The starting design is a 123-residue nanobody (VHH) for which no reliable placement is found on its target, an acylphosphatase from a Poribacteria bacterium. All structures and effects described here are computed predictions, plausible but untested by experiment.

Target sequence: MVVAFDVRVSGRVQGVGYRYYARACADTAGVAGYVRNVPNGMVEAVIVGSAEACDEMLRALRKGPLGGRVDDVTAHRLSPPPRYDDFRVTY

Starting design: QVQLQESGGGLVQAGGSLRLTCALSERVDENNNLGWFRQPPGKEREFVASLLWIIDLTHYTDSVKGRFTISRDNAENTLYLQMNSLKTEDTAVYYCAAMKFSRFRGRFGPDYWGQGTQVTVSS

Computed backbone of the complex, before any changes:
């Protein structure tokens, strides 16, 4: 069963390699979607995959890369799940 | 498990330079994030620099920008920290650290630490 989430990440998460970290983690977990910097200093992501893959991805998003600091991660279920073929860094 | 071994520490006068080396026990794959941390006397361990191995993406704490350079050697499976224009405030035990993206725990920060190497900067 495919599930999807709209995710927001706050903290010191821009300029620290977070989006590349997120892409690497998404490839490992097997989720599709995207990640981008938002002008307010947060990171936005959409993740699509199995419930297990999305859970693994959410755990990764809470950890973040070295040099960053994740203060909060919020996720909201998207229904129906949007379709993505891969996981991309967008603008 | 990745094992990390630091070398290159020592005593140096302010304004001098040192190069720290971190030997890695296993080949680094595309999902490794490596870095240097330091613990000044009587203070908590603090972030210094990091490198995302596959693309050489680097990040530095503000106090070392322009003076320190993190780099790698893929053939030697080695991480470096070049420290220039050293200040007495840089005196600390320096640790090499690693995080594997495919292994996520509920804790923030590195999964693996080296033993540390002492850097002492005298005035």
């Amino acid at each position: 069963m495919v599930v999807a989430f709209d995710v927001r990440v706050s903290g010191r998460v821009q300029g620290v390699g977070y989006r590349y970290y997120a892409r690497a983690c998404a490839d490992t977990a097997g989720v599709a979607g995207y990640v981008r910097n938002v002008p307010n200093g947060m990171v936005e992501a959409v993740i699509v995959g199995s419930a297990e893959a999305c859970d693994e991805m959410l755990r990764a998003l809470r950890k973040g890369p070295l040099g960053g600091r994740v203060d909060d991660v919020t996720a909201h279920r998207l229904s129906p799940p949007p379709r993505y073929d891969d996981f991309r860094v967008t603008y | 498990q990745v094992q990390l071994q630091e070398s290159g520490g020592g005593l140096v006068q302010a304004g001098g330079s040192l190069r720290l080396t971190c030997a890695l026990s296993e080949r680094v794959d595309e999902n490794n994030n490596l870095g240097w941390f330091r613990q000044p006397p009587g203070k908590e361990r603090e972030f210094v620099a990091s490198l995302l191995w596959i693309i050489d993406l680097t990040h530095y704490t503000d106090s070392v920008k322009g003076r320190f350079t993190i780099s790698r050697d893929n053939a030697e499976n080695t991480l470096y920290l070049q420290m220039n224009s050293l200040k007495t405030e840089d005196t600390a035990v320096y640790y090499c650290a690693a995080m594997k993206f495919s292994r996520f725990r509920g804790r923030f920060g590195p999964d693996y630490w080296g033993q540390g190497t002492q850097v002492t900067v005298s005035s």

Residues are numbered sequentially along each chain, without an antibody numbering scheme. Each step makes replacements in the template, the best binder so far.

## Step 1: positions 35 and 50

The replacements are G to F at position 35 (CDR1) and S to G at position 50 (CDR2). Carrying them, the nanobody is predicted to be a weaker binder than the template. Neither design has dependable contacts that could explain why.

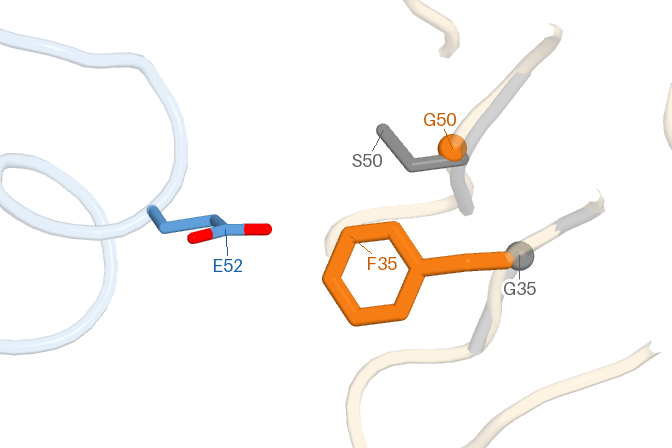
Replacements at 35 and 50 with target E52, showing old side chains in gray, new ones in orange and target residues in blue. In every panel, a dashed line is a polar contact in that particular model; only those that persist from model to model count as bonds in the text.

## Step 2: positions 54 and 111

This step changes I to V at position 54 (CDR2) and D to Y at position 111 (CDR3). Modelling suggests poorer binding. With one side chain trimmed and an acid exchanged for a ring, placement remains uncertain.

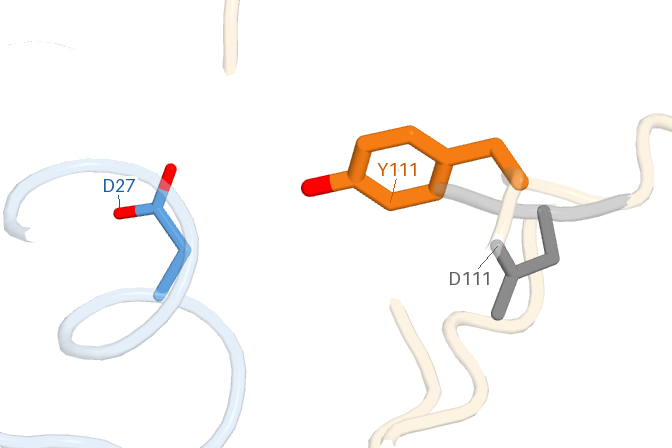
D to Y at position 111, with target D27.

## Step 3: positions 33 and 59

With N to T at position 33 (CDR1) and H to K at position 59 (CDR2), the binder forms a predicted interaction weaker than the template's. No partner can be reliably assigned to the added positive charge.

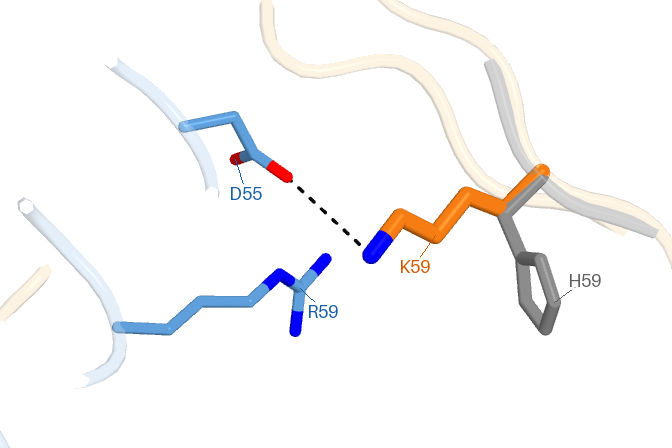
H to K at position 59, with target D55 and R59.

## Step 4: positions 57 and 109

L to V at position 57 (CDR2) accompanies G to E at position 109 (CDR3). Next to the template, this variant is expected to bind worse. Losing glycine may restrict the loop, but there is no settled pose to support that explanation.

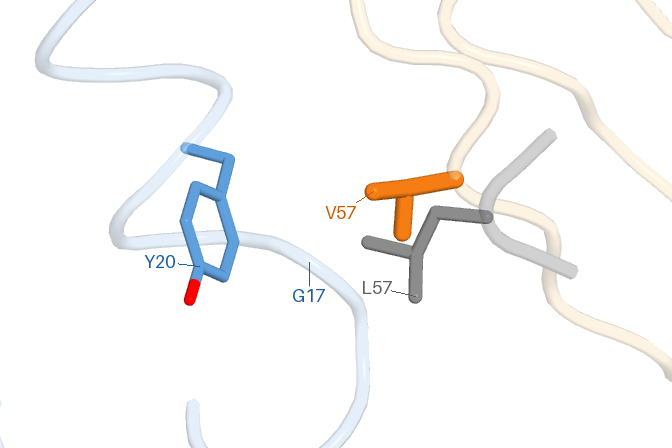
L to V at position 57, with target G17 and Y20.

## Step 5: positions 33 and 103

If N to R at position 33 and R to I at position 103 (CDR3) were introduced, predicted binding would be compromised. Moving a positive charge between loops leaves the pose unresolved.

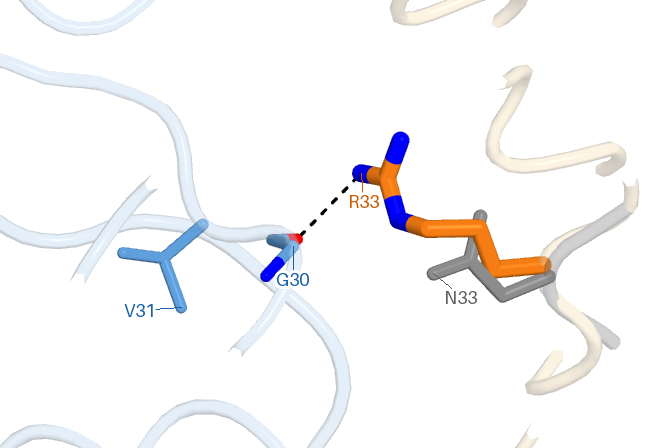
N to R at position 33, with target G30 and V31.

## Step 6: positions 34 and 52

Two leucines become shorter, beta-branched residues: L to T at position 34 (CDR1) and L to V at position 52 (CDR2). Predicted binding deteriorates versus the template, and the structures are too uncertain to supply a cause.

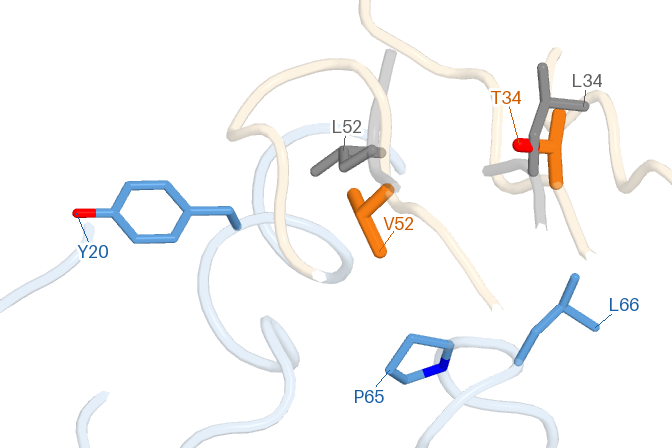
Replacements at 34 and 52, with target Y20, P65 and L66.

## Step 7: positions 33 and 111

Carrying N to R at position 33 and D to I at position 111, the nanobody is predicted to be a weaker binder than the template. It is more positively charged but still lacks a defined site.

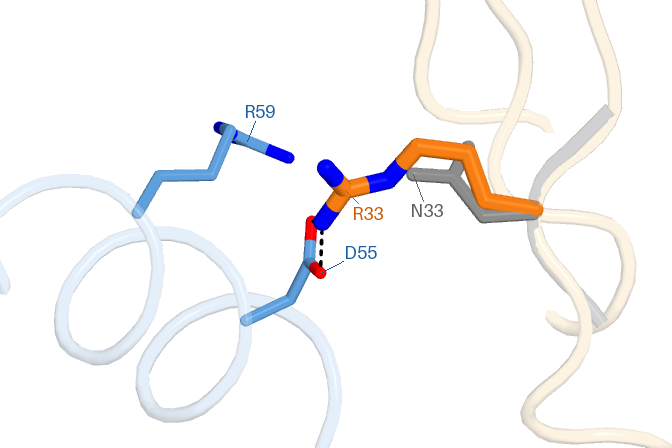
N to R at position 33, with target D55 and R59.

## Step 8: positions 99 and 104

CDR3 receives M to L at position 99 and F to A at position 104. The calculation suggests roughly unchanged binding, so the starting design remains the template.

A pose nevertheless emerges. Binder L99 rests against target K63, P65 and L66, while the small A104 only grazes target Y21, R59, A60 and K63.

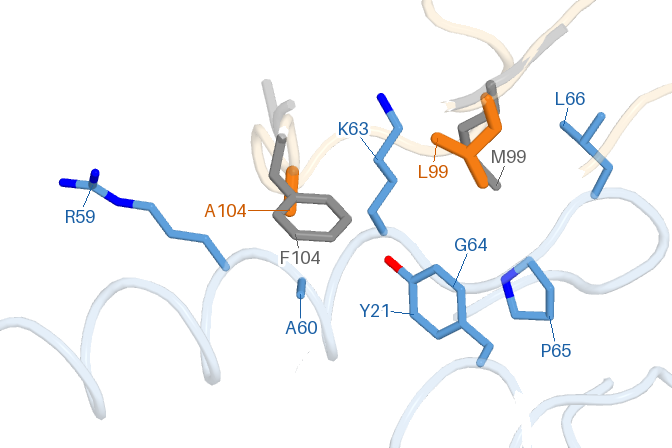
Replacements at 99 and 104, with target residues including Y21, K63, P65 and L66.

## Step 9: positions 33 and 52

The replacements are N to Q at position 33 and L to F at position 52, where neither old residue has assignable contacts. The binder forms a predicted interaction stronger than the template's, and both replacements are carried forward.

Binder Q33 lies against target P65 and L66 and hydrogen-bonds to the L66 backbone. Binder F52 meets target G17 and the helical Y20 and Y21. Glutamine's extra methylene plausibly brings its amide within reach of the backbone, while a phenyl ring suits the two tyrosines. Their contributions cannot be separated.

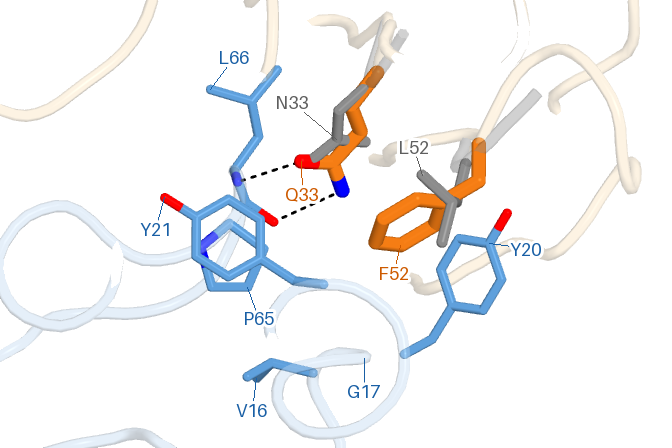
Replacements at 33 and 52, with target V16, G17, Y20, Y21, P65 and L66.

## Step 10: positions 103 and 104

This step changes R to K at position 103 and F to Q at position 104. In the template, R103 forms a salt bridge with target E52 and touches E56, while F104 contacts target C25, A60 and K63.

Next to the template, the variant is predicted to bind far worse, and its placement becomes unreliable. Lysine keeps the charge but offers fewer hydrogen-bonding geometries, and glutamine may cover a largely nonpolar patch poorly.

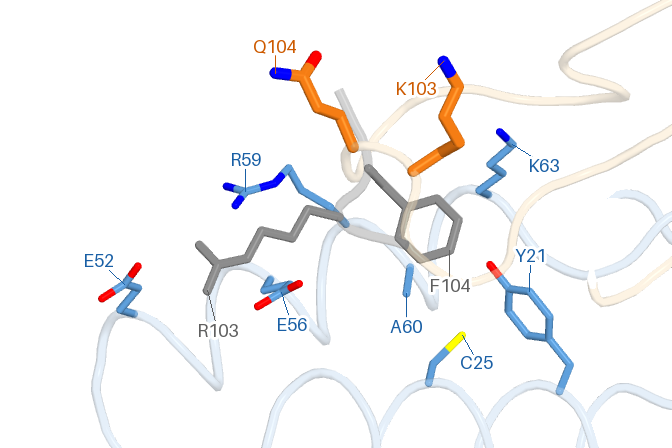
Replacements at 103 and 104 overlaid on the template's pose, with target residues including C25, E52, E56, A60 and K63.

## Step 11: positions 55 and 103

I to Y at position 55 (CDR2) joins R to K at position 103. The isoleucine leans on target Y20, and the arginine engages target E52 and E56. If both were replaced, binding would be expected to suffer.

Binder Y55 merely brushes target R23 and A24, K103 has a backbone hydrogen bond to target K63 instead of the salt bridge, and F52 loses target G17. The new contacts apparently fail to repay those lost.

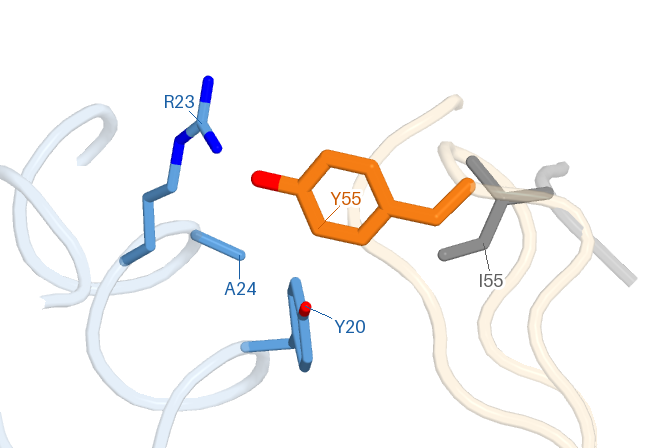
I to Y at position 55, with target Y20, R23 and A24.

## Step 12: positions 52 and 55

F to I at position 52 and I to V at position 55 shrink two residues touching target Y20, the first also touching G17 and Y21. Predicted binding deteriorates sharply versus the template. No dependable pose remains, perhaps because the smaller side chains cannot cover the target's tyrosines.

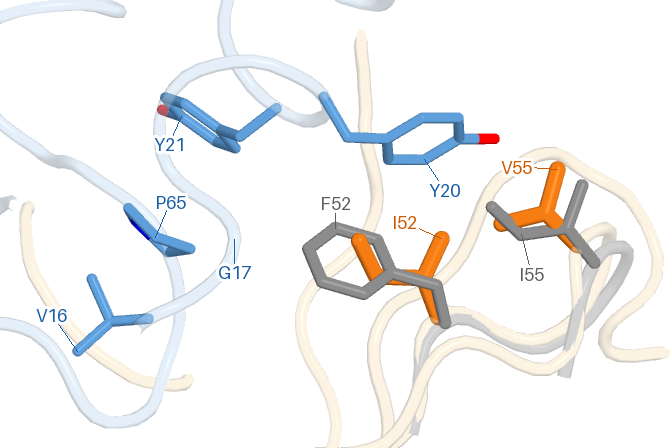
Replacements at 52 and 55 overlaid on the template's pose, with target residues including G17, Y20 and Y21.

## Step 13: positions 33 and 104

The replacements are Q to R at position 33 and F to R at position 104. The glutamine hydrogen-bonds to the target's L66 backbone, and the phenylalanine covers target C25, A60 and K63.

Carrying both arginines, the nanobody is expected to be a far weaker binder than the template. It loses its defined placement, possibly because bulky charged groups are costly to bury at these sites.

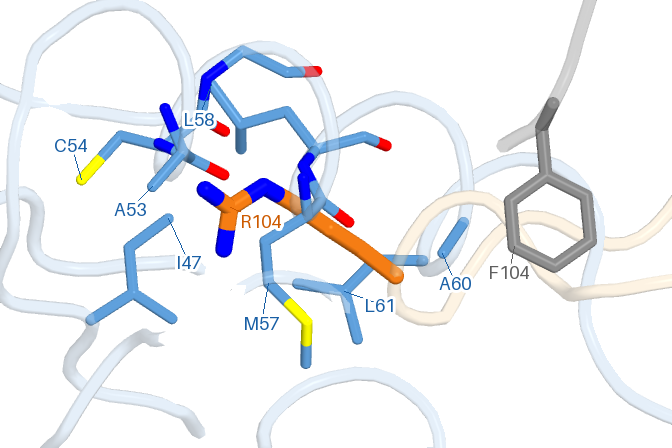
F to R at position 104 overlaid on the template's pose, with target residues including M57, L58, A60 and L61.

## Step 14: positions 99 and 111

M to L at position 99 accompanies D to N at position 111. Binder M99 contacts target Y21, K63, P65 and L66, and D111 forms a salt bridge with target K63. Modelling suggests far better binding, and this variant becomes the template.

The pose shifts. Binder L99 retains target Y21, P65 and L66, and N111 hydrogen-bonds to target K63. Binder A97 now reaches target L66, and R103 settles against target T28, hydrogen-bonding to its backbone. Meanwhile, binder F104 leaves target C25 and A60, and F108 leaves target R62.

The less flexible leucine and the neutral amide may let CDR3 seat better as a whole. Leucine brought no net gain in step 8, in another context, so it cannot be given sole credit.

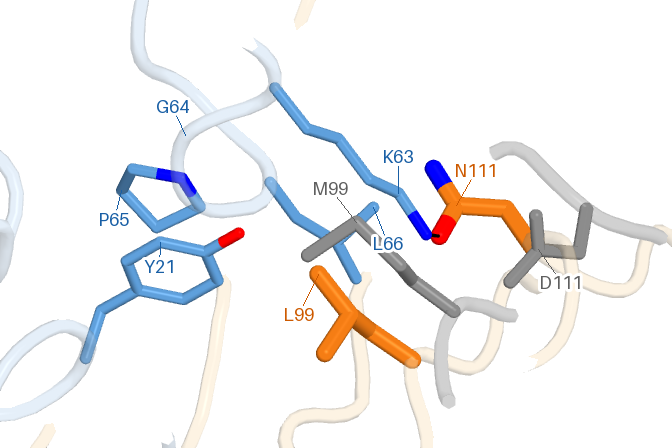
Replacements at 99 and 111, with target Y21 and K63 through L66.

## Step 15: positions 108 and 111

This step changes F to L at position 108 (CDR3) and N to D at position 111. Binder F108 lies across target C25, T28, E56 and A60, and N111 hydrogen-bonds to target K63. The resulting interaction is predicted to be weaker than the template's.

The salt bridge to target K63 returns, but binder L108 only skims target R62 and K63. Despite some new packing elsewhere, binder H59 loses its packing against target G17, A97 leaves target L66, and R103 loses its hydrogen bond to target T28. The restored charge pair seems insufficient compensation.

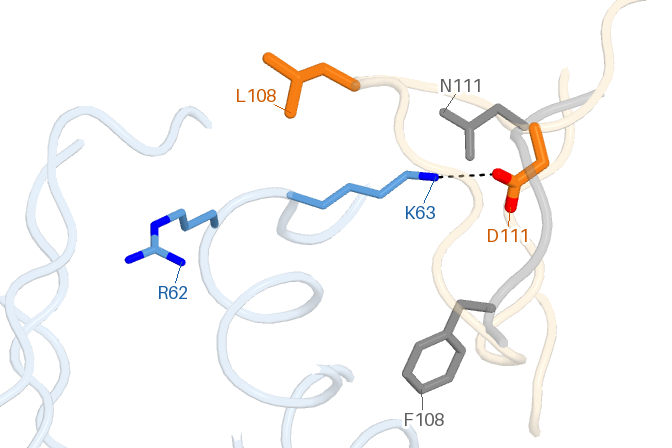
Replacements at 108 and 111, with the template overlaid on the new pose and target R62 and K63 drawn.

## Step 16: positions 107 and 111

R to N at position 107 (CDR3) joins N to D at position 111. Binder R107 hardly reaches target E56, while N111 hydrogen-bonds to target K63. Next to the template, the variant is expected to bind far worse.

Target K63 gains a backbone hydrogen bond with binder N107, a salt bridge with D111 and contact with L99. However, binder A97 loses target L66, F108 loses target C25, and F101 loses its backbone hydrogen bond to target T28. As in step 15, closer engagement of K63 may draw CDR3 away from the helix bearing C25 and T28.

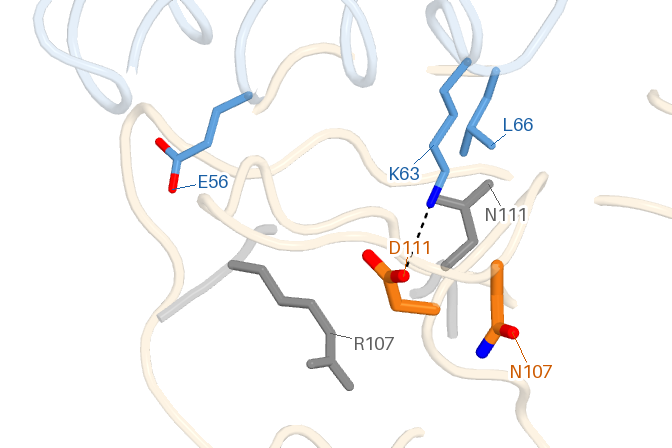
Replacements at 107 and 111, with target E56, K63 and L66.

## Step 17: positions 55 and 108

The replacements are I to L at position 55, which touches target Y20, and F to L at position 108, which spans target C25, T28, E56 and A60. If they were adopted, predicted binding would be compromised.

Binder L55 keeps target Y20, but L108 loses target E56 while retaining its other partners, and L99 loses target P65. Leucine may fill this helical surface less fully than a ring, although position 55 could also contribute.

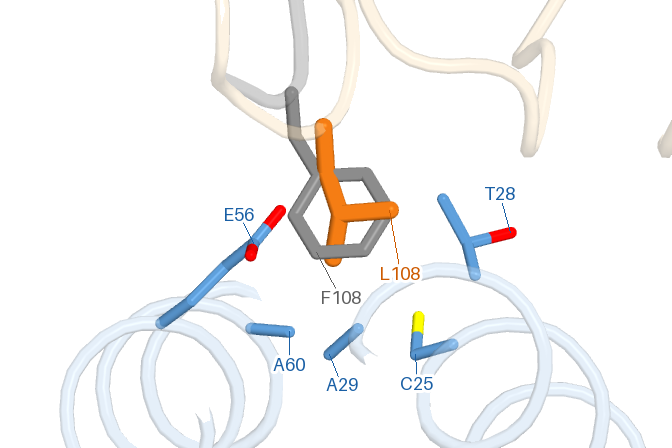
F to L at position 108, with target C25, T28, A29, E56 and A60.

## Step 18: positions 97 and 99

A to T at position 97 and L to Y at position 99 enlarge two CDR3 residues touching target L66, the second also touching Y21 and P65. Predicted binding falls steeply versus the template.

Both still reach target L66. Binder Y99 hydrogen-bonds to target Y21 and exchanges target P65 for K63. Added bulk and hydroxyl groups may fit this nonpolar site poorly despite the new bond.

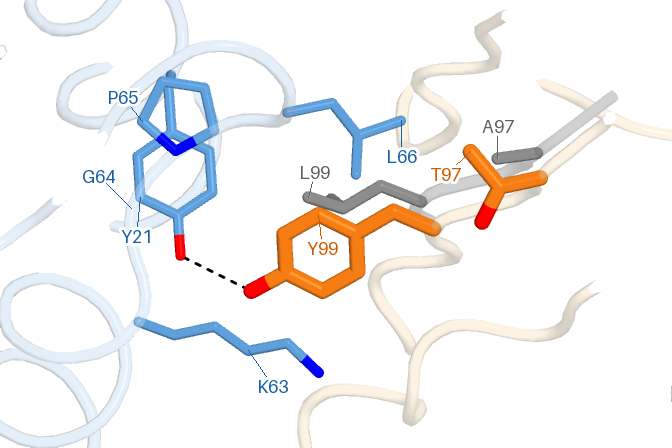
Replacements at 97 and 99, with target Y21 and K63 through L66.

## Step 19: positions 33 and 52

Q to D at position 33 accompanies F to Y at position 52. The glutamine engages target P65 and L66, and the phenylalanine target G17, Y20 and Y21. Carrying these replacements, the nanobody is predicted to be a far weaker binder than the template.

No reliable pose survives. Aspartate is shorter and lacks glutamine's hydrogen-bond donor, while tyrosine adds a hydroxyl that may be hard to bury; either could be responsible.

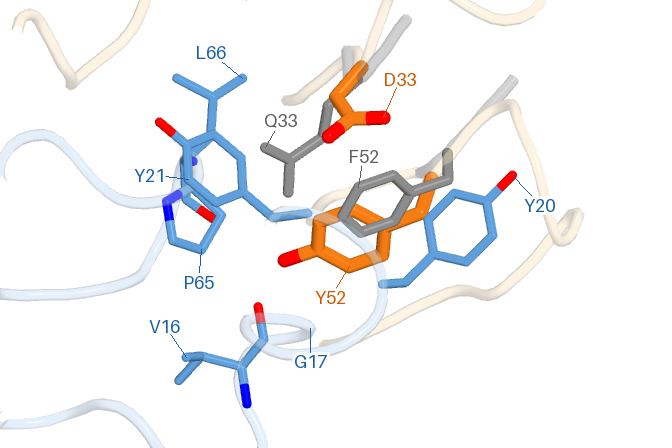
Replacements at 33 and 52 overlaid on the template's pose, with target V16, G17, Y20, Y21, P65 and L66.

## The final design and the target's preferences

The best design is that of step 14, carrying Q33, F52, L99 and N111. It is predicted to bind far better than the start, with moderate confidence in its interface.

Final sequence: QVQLQESGGGLVQAGGSLRLTCALSERVDENNQLGWFRQPPGKEREFVASLFWIIDLTHYTDSVKGRFTISRDNAENTLYLQMNSLKTEDTAVYYCAALKFSRFRGRFGPNYWGQGTQVTVSS

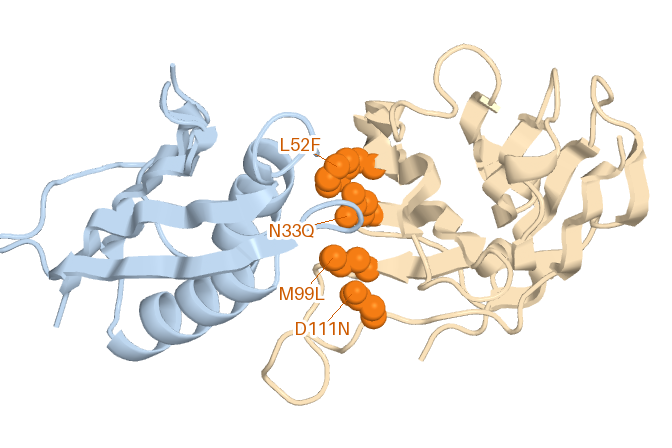
The final complex, with the target pale blue, the binder pale orange and side chains that differ from the start as orange spheres.

The predictions favor nonpolar cover for target L66, supplied by binder A97, L99 and framework F37 and F47, with Q33 reaching its backbone. Around target G17, Y20 and Y21, they favor phenylalanine at binder position 52, supported by aliphatic I55 and L57 and a hydrogen bond from H59. The target's helical surface around C25, T28 and A60 takes the rings of binder F101 and F108. Binder R103 pairs with target E56, while neutral N111 and the G109 backbone hydrogen-bond to target K63.

The predictions disfavor charge at binder position 33, smaller side chains at 52 and 108, larger hydroxyl-bearing ones at 52, 55, 97 and 99, and a return to aspartate at 111. Because every replacement is made in a pair, each single-position preference remains an inference.